# Antibody Fv variants against a bacterial polyketide cyclase

This site on a bacterial polyketide cyclase posed a mixed chemical problem. Its helices were rich in charged side chains, many of them acidic, while nearby loops offered nonpolar alanine, phenylalanine, proline and methionine. A binder had to cover the nonpolar surface without burying charges that had no partner.

Target sequence: MNSKTLTVSIKASPKKVFEFASKPENMPKWAQAFCKSIKMDGNAWRIETPMGPAKVRFVTDAKNGVLDHYVEVAPGVTVYVPMRVVANGKDSEVIFTLFQLPSMADDKFAEDIHMVEQDLSTLKKCCEG

Starting Fv: VH: QVQLQESGPGLVKPSETLSLTCTVSGFSAKDLPVHWVRQAPGKGLEWLGVIFRNGNKKYNTPFTSRLTISVDTSKNQFSLKLSSVTAADTAVYYCARLRAYVLDHWGQGTLVTVSS VL: EIVLTQSPDFQSVTPKEKVTITCRASQSVAYFLHWYQQKPDQSPKLLIKHADELESGIPSRFSGSGSGTDFTLTINSLEAEDAATYYCQQYYSFPKTFGQGTKLEIK

Predicted complex (target, then binder):
Amino acid sequence: MNSKTLTVSIKASPKKVFEFASKPENMPKWAQAFCKSIKMDGNAWRIETPMGPAKVRFVTDAKNGVLDHYVEVAPGVTVYVPMRVVANGKDSEVIFTLFQLPSMADDKFAEDIHMVEQDLSTLKKCCEG
Amino acid sequence: QVQLQESGPGLVKPSETLSLTCTVSGFSAKDLPVHWVRQAPGKGLEWLGVIFRNGNKKYNTPFTSRLTISVDTSKNQFSLKLSSVTAADTAVYYCARLRAYVLDHWGQGTLVTVSS
Amino acid sequence: EIVLTQSPDFQSVTPKEKVTITCRASQSVAYFLHWYQQKPDQSPKLLIKHADELESGIPSRFSGSGSGTDFTLTINSLEAEDAATYYCQQYYSFPKTFGQGTKLEIK
Repeated sequence: MNSKTLTVSIKASPKKVFEFASKPENMPKWAQAFCKSIKMDGNAWRIETPMGPAKVRFVTDAKNGVLDHYVEVAPGVTVYVPMRVVANGKDSEVIFTLFQLPSMADDKFAEDIHMVEQDLSTLKKCCEG
Repeated sequence: QVQLQESGPGLVKPSETLSLTCTVSGFSAKDLPVHWVRQAPGKGLEWLGVIFRNGNKKYNTPFTSRLTISVDTSKNQFSLKLSSVTAADTAVYYCARLRAYVLDHWGQGTLVTVSS
Repeated sequence: EIVLTQSPDFQSVTPKEKVTITCRASQSVAYFLHWYQQKPDQSPKLLIKHADELESGIPSRFSGSGSGTDFTLTINSLEAEDAATYYCQQYYSFPKTFGQGTKLEIK
């Protein structure tokens, strides 16, 4: 599966970055390209995306800076989105990997990479302000 | 507040190069790209192209040989050059900000007339 | 290239009526379909993003619907100020394309 790993340096502590990014209600504030809205729907988080509605399962670990999520884009079809915050001295590095689904066109995947770069820049601004 | 302002000469002679700038404020050109779109008098909107943060460029097919789009992040400016112009290139030229897969803010536009 | 075809090209309408404008894509664009309003001598203004999401500051009489290939812009209870040209636009694949426009005039 084709993939791209992106990073952003954030001038804020890993604890501050994790606290902001781990709250599902904050996802629309920074992940603006992918998350139009988020709500708890029964026992699952549901997001509205430009590709349609999706279910999201968050897998977080504050000790190790894990901000992973699993996006169910169709019944039985789940995309893994590994995301981490790690220390860089007193500051942070955020690591985010995109996977290209087999059915996704190369131009679409390239566009998604650009959108994640923008969203990581937004996350930086949210945490540094 | 987000603002985009196109500027350049209003009149360009045939066969010459049309040069425009888009100065942006309320966001940084290093963070978000702009797209260029034009509208011939009385006609619809025509997408021209974009330059992304990493330097990748996409141009509409008819313009691939004549169009150059660039960015100067230190000046918060995007630039467009269209070479070998004809009367068919007479249009209002817009720059528009890309955010979250949508062109959400547009400049006021600048009319460029190609005439002898 | 994805062709967007709007209908109608032109409509003369009475205030307070419901107006429906359609946009058909030659292939699926998922929800990456946006609607713009352009008044004479003005730049386009975003109304609806991602098919159905109302842009901040746009009156609630505007709404959008659809996905894939068939999209609709609806104006409930038309106001005189809504006389304009309306464009759909896809941001799914390169080149990005616009519909040909729908001009609304007040009777």

All structures and binding outcomes here were computed predictions, and none came from an experiment. Residues are numbered sequentially along each chain. Each trial was compared with the parent, the best design up to that point.

## Trial 1: heavy-chain N54Y/Y101H

Heavy-chain N54 only grazed target H114, whereas Y101 lay against target A33, F34, E111 and M115 and hydrogen-bonded to D112. Together, N54Y/Y101H was predicted to destabilize the complex greatly and was dropped. No reliable pose emerged. Losing the well-connected tyrosine was the likelier cause, although neither change was tested alone.

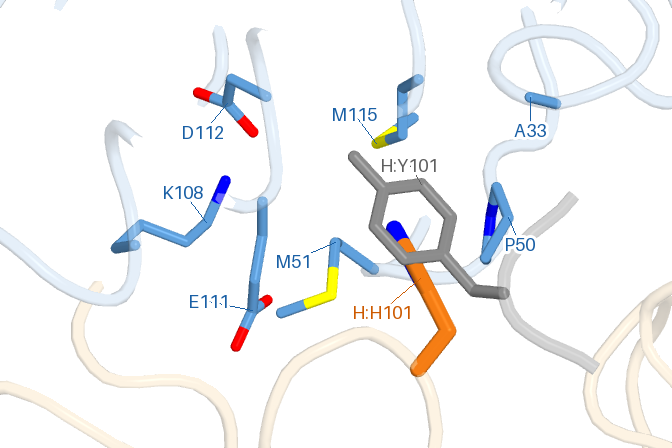
Heavy-chain Y101H, with the old side chain gray, the new one orange, and target residues including A33, E111, D112 and M115 blue. These views use one predicted model apiece and draw its polar contacts as dashes; the discussion ignores those that don't recur across predictions.

## Trial 2: heavy-chain L32Y/A100W

This pair enlarged heavy-chain L32, which touched target Q118, and heavy-chain A100, which touched target A33. The prediction was a much less stable complex, so the parent stayed. The variant could not be placed with confidence, perhaps because one or both rings lacked room.

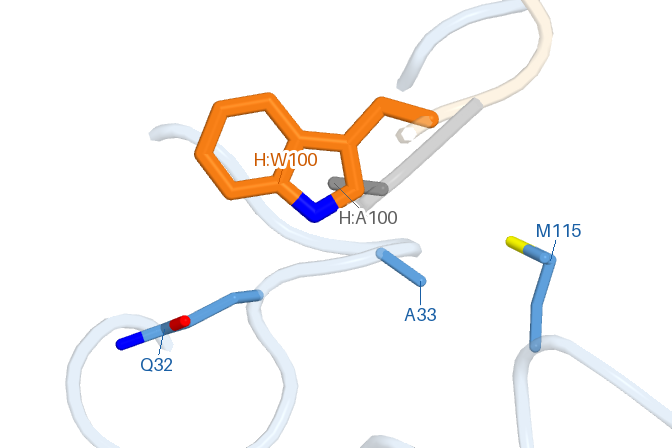
Heavy-chain A100W beside target Q32, A33 and M115.

## Trial 3: light-chain F32R/Y91R

Arginines replaced light-chain F32, which contacted target P50, M51 and K108, and light-chain Y91, which leaned on target E111 and hydrogen-bonded to it. The pair was predicted to destabilize the complex severely and was discarded. Its binding geometry was uncertain. A charge probably suited the nonpolar loop poorly, but either change could have contributed.

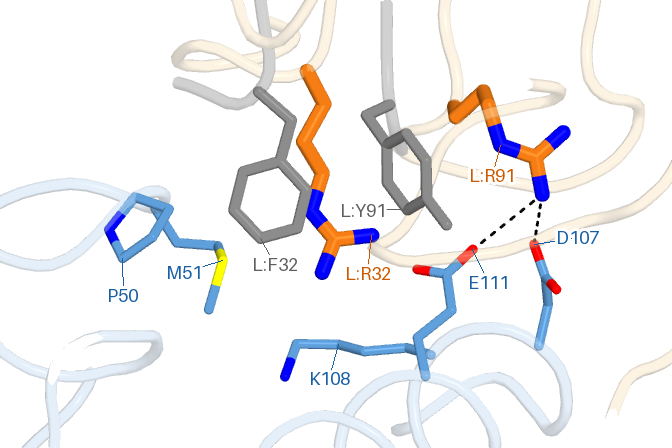
Light-chain F32R/Y91R with target P50, M51, D107, K108 and E111.

## Trial 4: light-chain Y31K

Light-chain Y31 covered target P50, M51 and G52 and shared a backbone hydrogen bond with P50. Lysine there was predicted to destabilize the complex, leaving the parent in place. No dependable pose resulted. Removing the ring plausibly left too little cover for this loop.

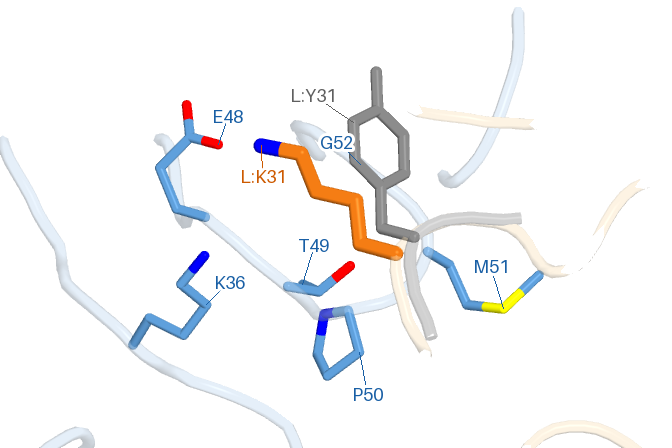
Light-chain Y31K near target K36, P50, M51 and G52.

## Trial 5: light-chain A30Y/Y31K

The same change at loop-covering Y31 was combined with tyrosine in place of light-chain A30, which touched target M51. This pair was predicted to stabilize the complex greatly and became the parent.

Light-chain Y30 rested on target M51, while light-chain K31 kept the contact and backbone bond with P50, despite sitting near the like charge of target K36. Salt bridges formed from heavy-chain R53 to target E117 and from light-chain K96 to target E111, and the heavy-chain A100 backbone bonded to target Q118. Losses included the bridge between heavy-chain D31 and target K125. Comparison with trial 4 credited A30Y, at least alongside K31: its ring probably restored cover over the methionine.

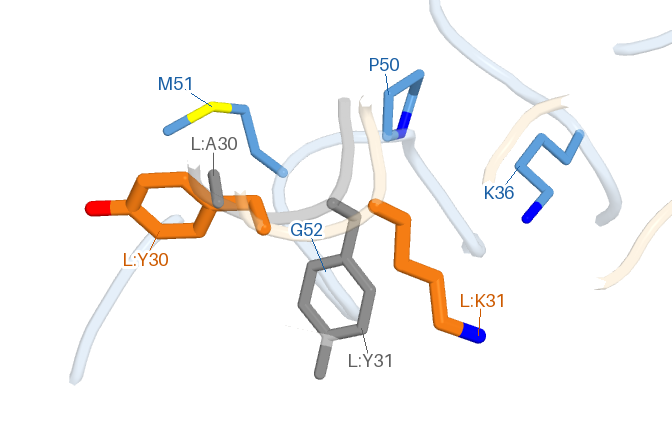
Light-chain A30Y/Y31K with target K36, P50, M51 and G52.

## Trial 6: light-chain F32I

Isoleucine replaced light-chain F32, which spanned target P50 and M51. A large destabilization of the complex was predicted, and phenylalanine stayed. I32 reached P50 but lost M51, although light-chain Y92 gained contact with target K108. Nonpolar character alone seemed insufficient without the ring's reach and shape.

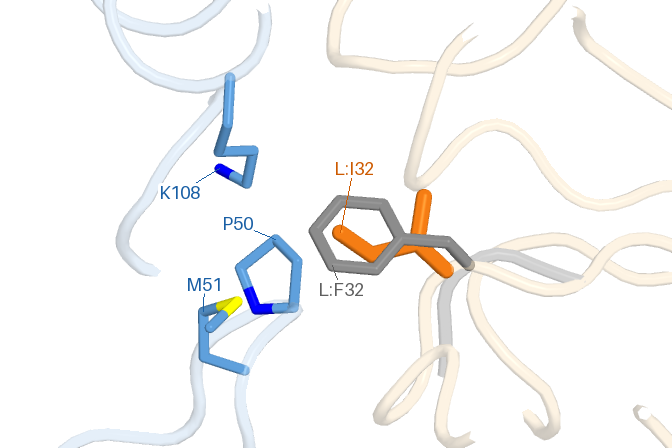
Light-chain F32I beside target P50, M51 and K108.

## Trial 7: heavy-chain Y101F/light-chain K31N

Heavy-chain Y101 touched target A33 and M115 and hydrogen-bonded to D112, while light-chain K31 held target P50. Changing them to phenylalanine and asparagine was predicted to destabilize the complex sharply, so neither was kept. The pose was unresolved. Loss of the tyrosine hydroxyl offered a plausible reason, but K31N could not be excluded.

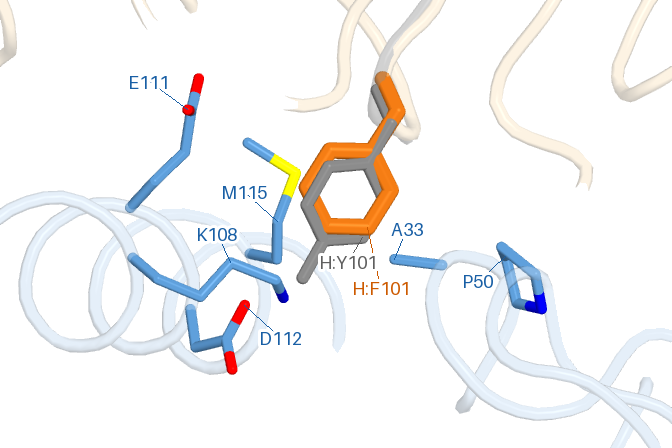
Heavy-chain Y101F, overlaid on the parent's pose, with target A33, E111, D112 and M115.

## Trial 8: heavy-chain R99Y/light-chain Y91Q

Heavy-chain R99 hydrogen-bonded to target Q32, and light-chain Y91 both touched and bonded to target E111. With tyrosine and glutamine in their places, the complex was predicted to be more stable, and both changes carried forward.

Heavy-chain Y99 bonded to target Q32 and T122 and lay against Q118, while light-chain Q91 preserved the E111 bond. Heavy-chain Y101 gained contact with target E111, and light-chain Y92 and F94 with target K108 and D107, respectively. A closer fit along the helical surface may have helped, though neither change was isolated.

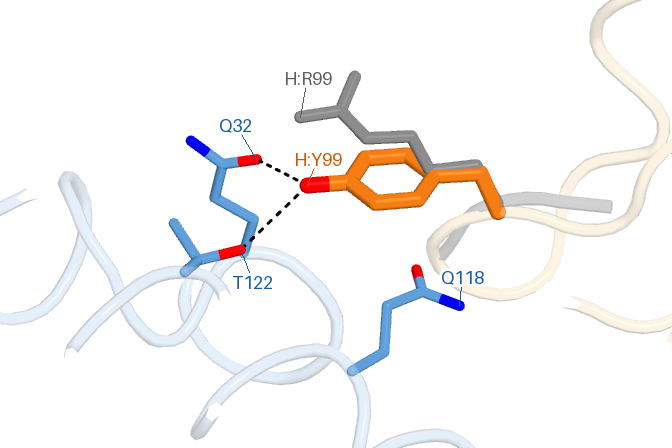
Heavy-chain R99Y among target Q32, Q118 and T122.

## Trial 9: heavy-chain P33S

Heavy-chain P33 sat against target H114. Serine was predicted to stabilize the complex and joined the parent. It made no persistent target contact, and heavy-chain L32 lost its contact with target Q118, so the contacts did not explain the gain.

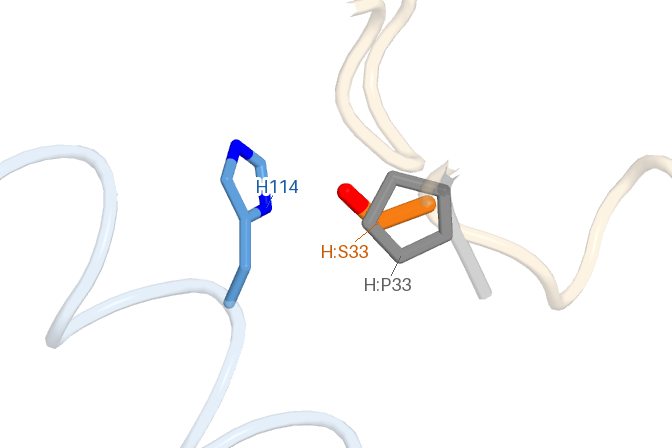
Heavy-chain P33S near target H114.

## Trial 10: light-chain K96Y

Tyrosine replaced light-chain K96, the salt-bridge partner of target E111. The change was predicted to destabilize the complex strongly and was rejected. No trustworthy pose was obtained, but the glutamate likely needed a positive partner at the interface.

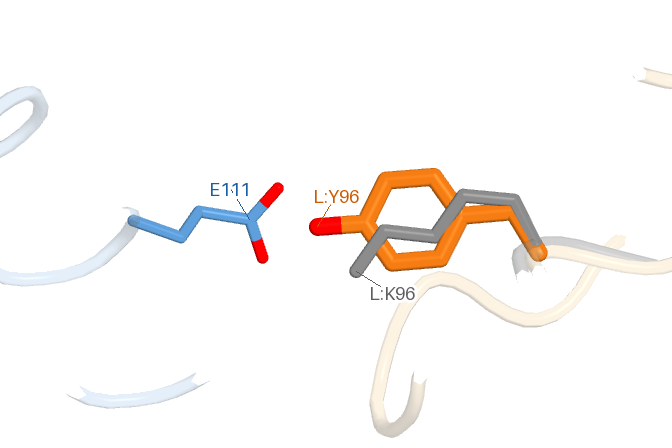
Light-chain K96Y, overlaid on the parent's pose, with target E111.

## Trial 11: light-chain F94H

Light-chain F94 lay across target D107 and E111. Histidine made the predicted complex far less stable, and the parent was retained. H94 merely brushed both residues, suggesting that a smaller, more polar ring could not maintain the fit, even beside acids.

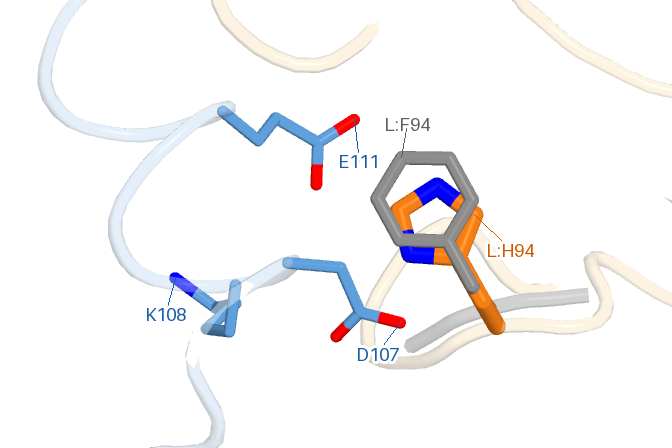
Light-chain F94H beside target D107, K108 and E111.

## Trial 12: heavy-chain F27H

Heavy-chain F27 made only glancing contact with target K125. Histidine was predicted to leave the complex's stability about unchanged and was not adopted. Its contact was equally faint, so this position probably contributed little.

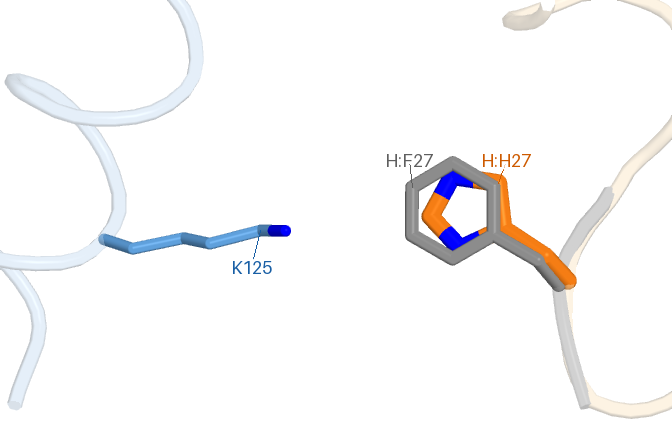
Heavy-chain F27H near target K125.

## Trial 13: light-chain H50F/F94Q

Light-chain H50 touched target P50, and light-chain F94 covered target D107 and E111. H50F/F94Q was predicted to destabilize the complex greatly and was set aside. F50 added contact with target K36, but Q94 only skimmed D107. Heavy-chain K58 lost its salt bridge to D107, while heavy-chain L98 and light-chain Q91 lost their hold on E111. Given trial 11, removing F94 was the likelier cause.

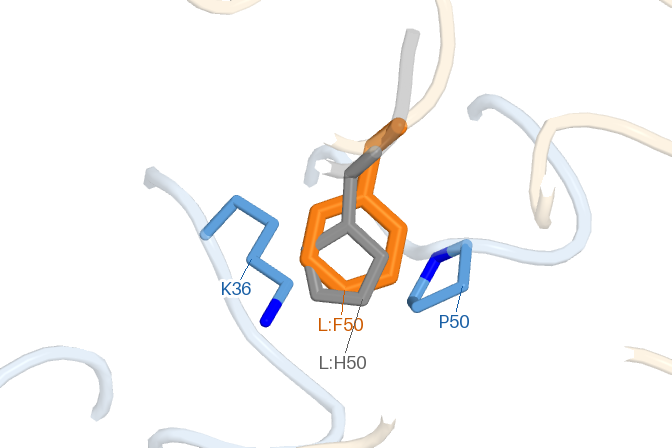
Light-chain H50F with target K36 and P50.

## Trial 14: heavy-chain Y101W/light-chain F32N

Heavy-chain Y101 nestled among target A33, F34, E111 and M115 and bonded to D112, while light-chain F32 covered target P50 and M51. Substituting tryptophan and asparagine brought a large predicted destabilization, so the parent stood. The Fv adopted a different pose, with W101 against target M51, D107 and K108, and N32 scarcely reaching target S103 and A105. Altering both anchors probably undid the original fit.

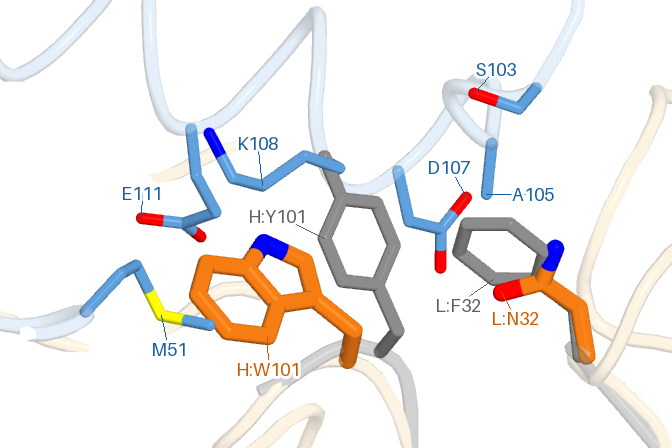
Heavy-chain Y101W/light-chain F32N, with the parent overlaid on the variant's pose, near target M51, S103, A105, D107 and K108.

## Trial 15: heavy-chain R53Y

Heavy-chain R53 lay along target E117 and hydrogen-bonded to its backbone. Tyrosine was predicted to destabilize the complex, and arginine remained. Y53 touched target H114 and E117 and bonded to the latter, while heavy-chain S33 gained a bond to H114. These contacts did not account for the decline, though losing a positive charge near the glutamate might have.

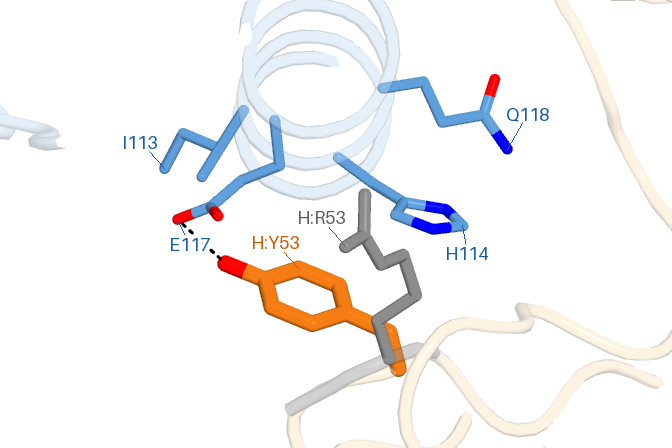
Heavy-chain R53Y among target I113, H114, E117 and Q118.

## The best design and what the predictions favored

The best design carried heavy-chain P33S/R99Y and light-chain A30Y/Y31K/Y91Q. Its interface was modelled with confidence, and its complex was predicted to be far more stable than the starting one.

Final Fv: VH: QVQLQESGPGLVKPSETLSLTCTVSGFSAKDLSVHWVRQAPGKGLEWLGVIFRNGNKKYNTPFTSRLTISVDTSKNQFSLKLSSVTAADTAVYYCARLYAYVLDHWGQGTLVTVSS VL: EIVLTQSPDFQSVTPKEKVTITCRASQSVYKFLHWYQQKPDQSPKLLIKHADELESGIPSRFSGSGSGTDFTLTINSLEAEDAATYYCQQQYSFPKTFGQGTKLEIK

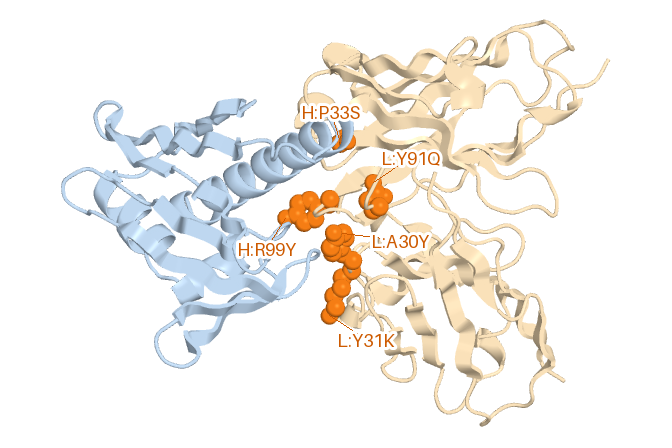
The whole final complex, with the target pale blue, the binder pale orange and side chains that differ from the start as orange spheres.

Over the target's P50 and M51 loop, the predictions favored aromatic cover from light-chain Y30 and F32. They also favored light-chain F94 against target D107 and E111, and heavy-chain Y101 joining nonpolar contacts to a hydrogen bond with target D112, although that tyrosine was only ever changed in pairs.

Along the acidic surface, the preferred design placed positive side chains: light-chain K96 at target E111, heavy-chain R53 at target E117 and the untested heavy-chain K58 at target D107. Heavy-chain Y99 and light-chain Q91 were favored together as hydrogen-bonding partners, and serine outperformed proline at heavy-chain 33 for unclear reasons.

The predictions argued against smaller or more polar residues at light-chain 32 and 94, and against trading the charges at light-chain 96 or heavy-chain 53 for tyrosine. They also disfavored enlarging heavy-chain 32 and 100 together, or removing the ring at light-chain 31 without supplying one at 30.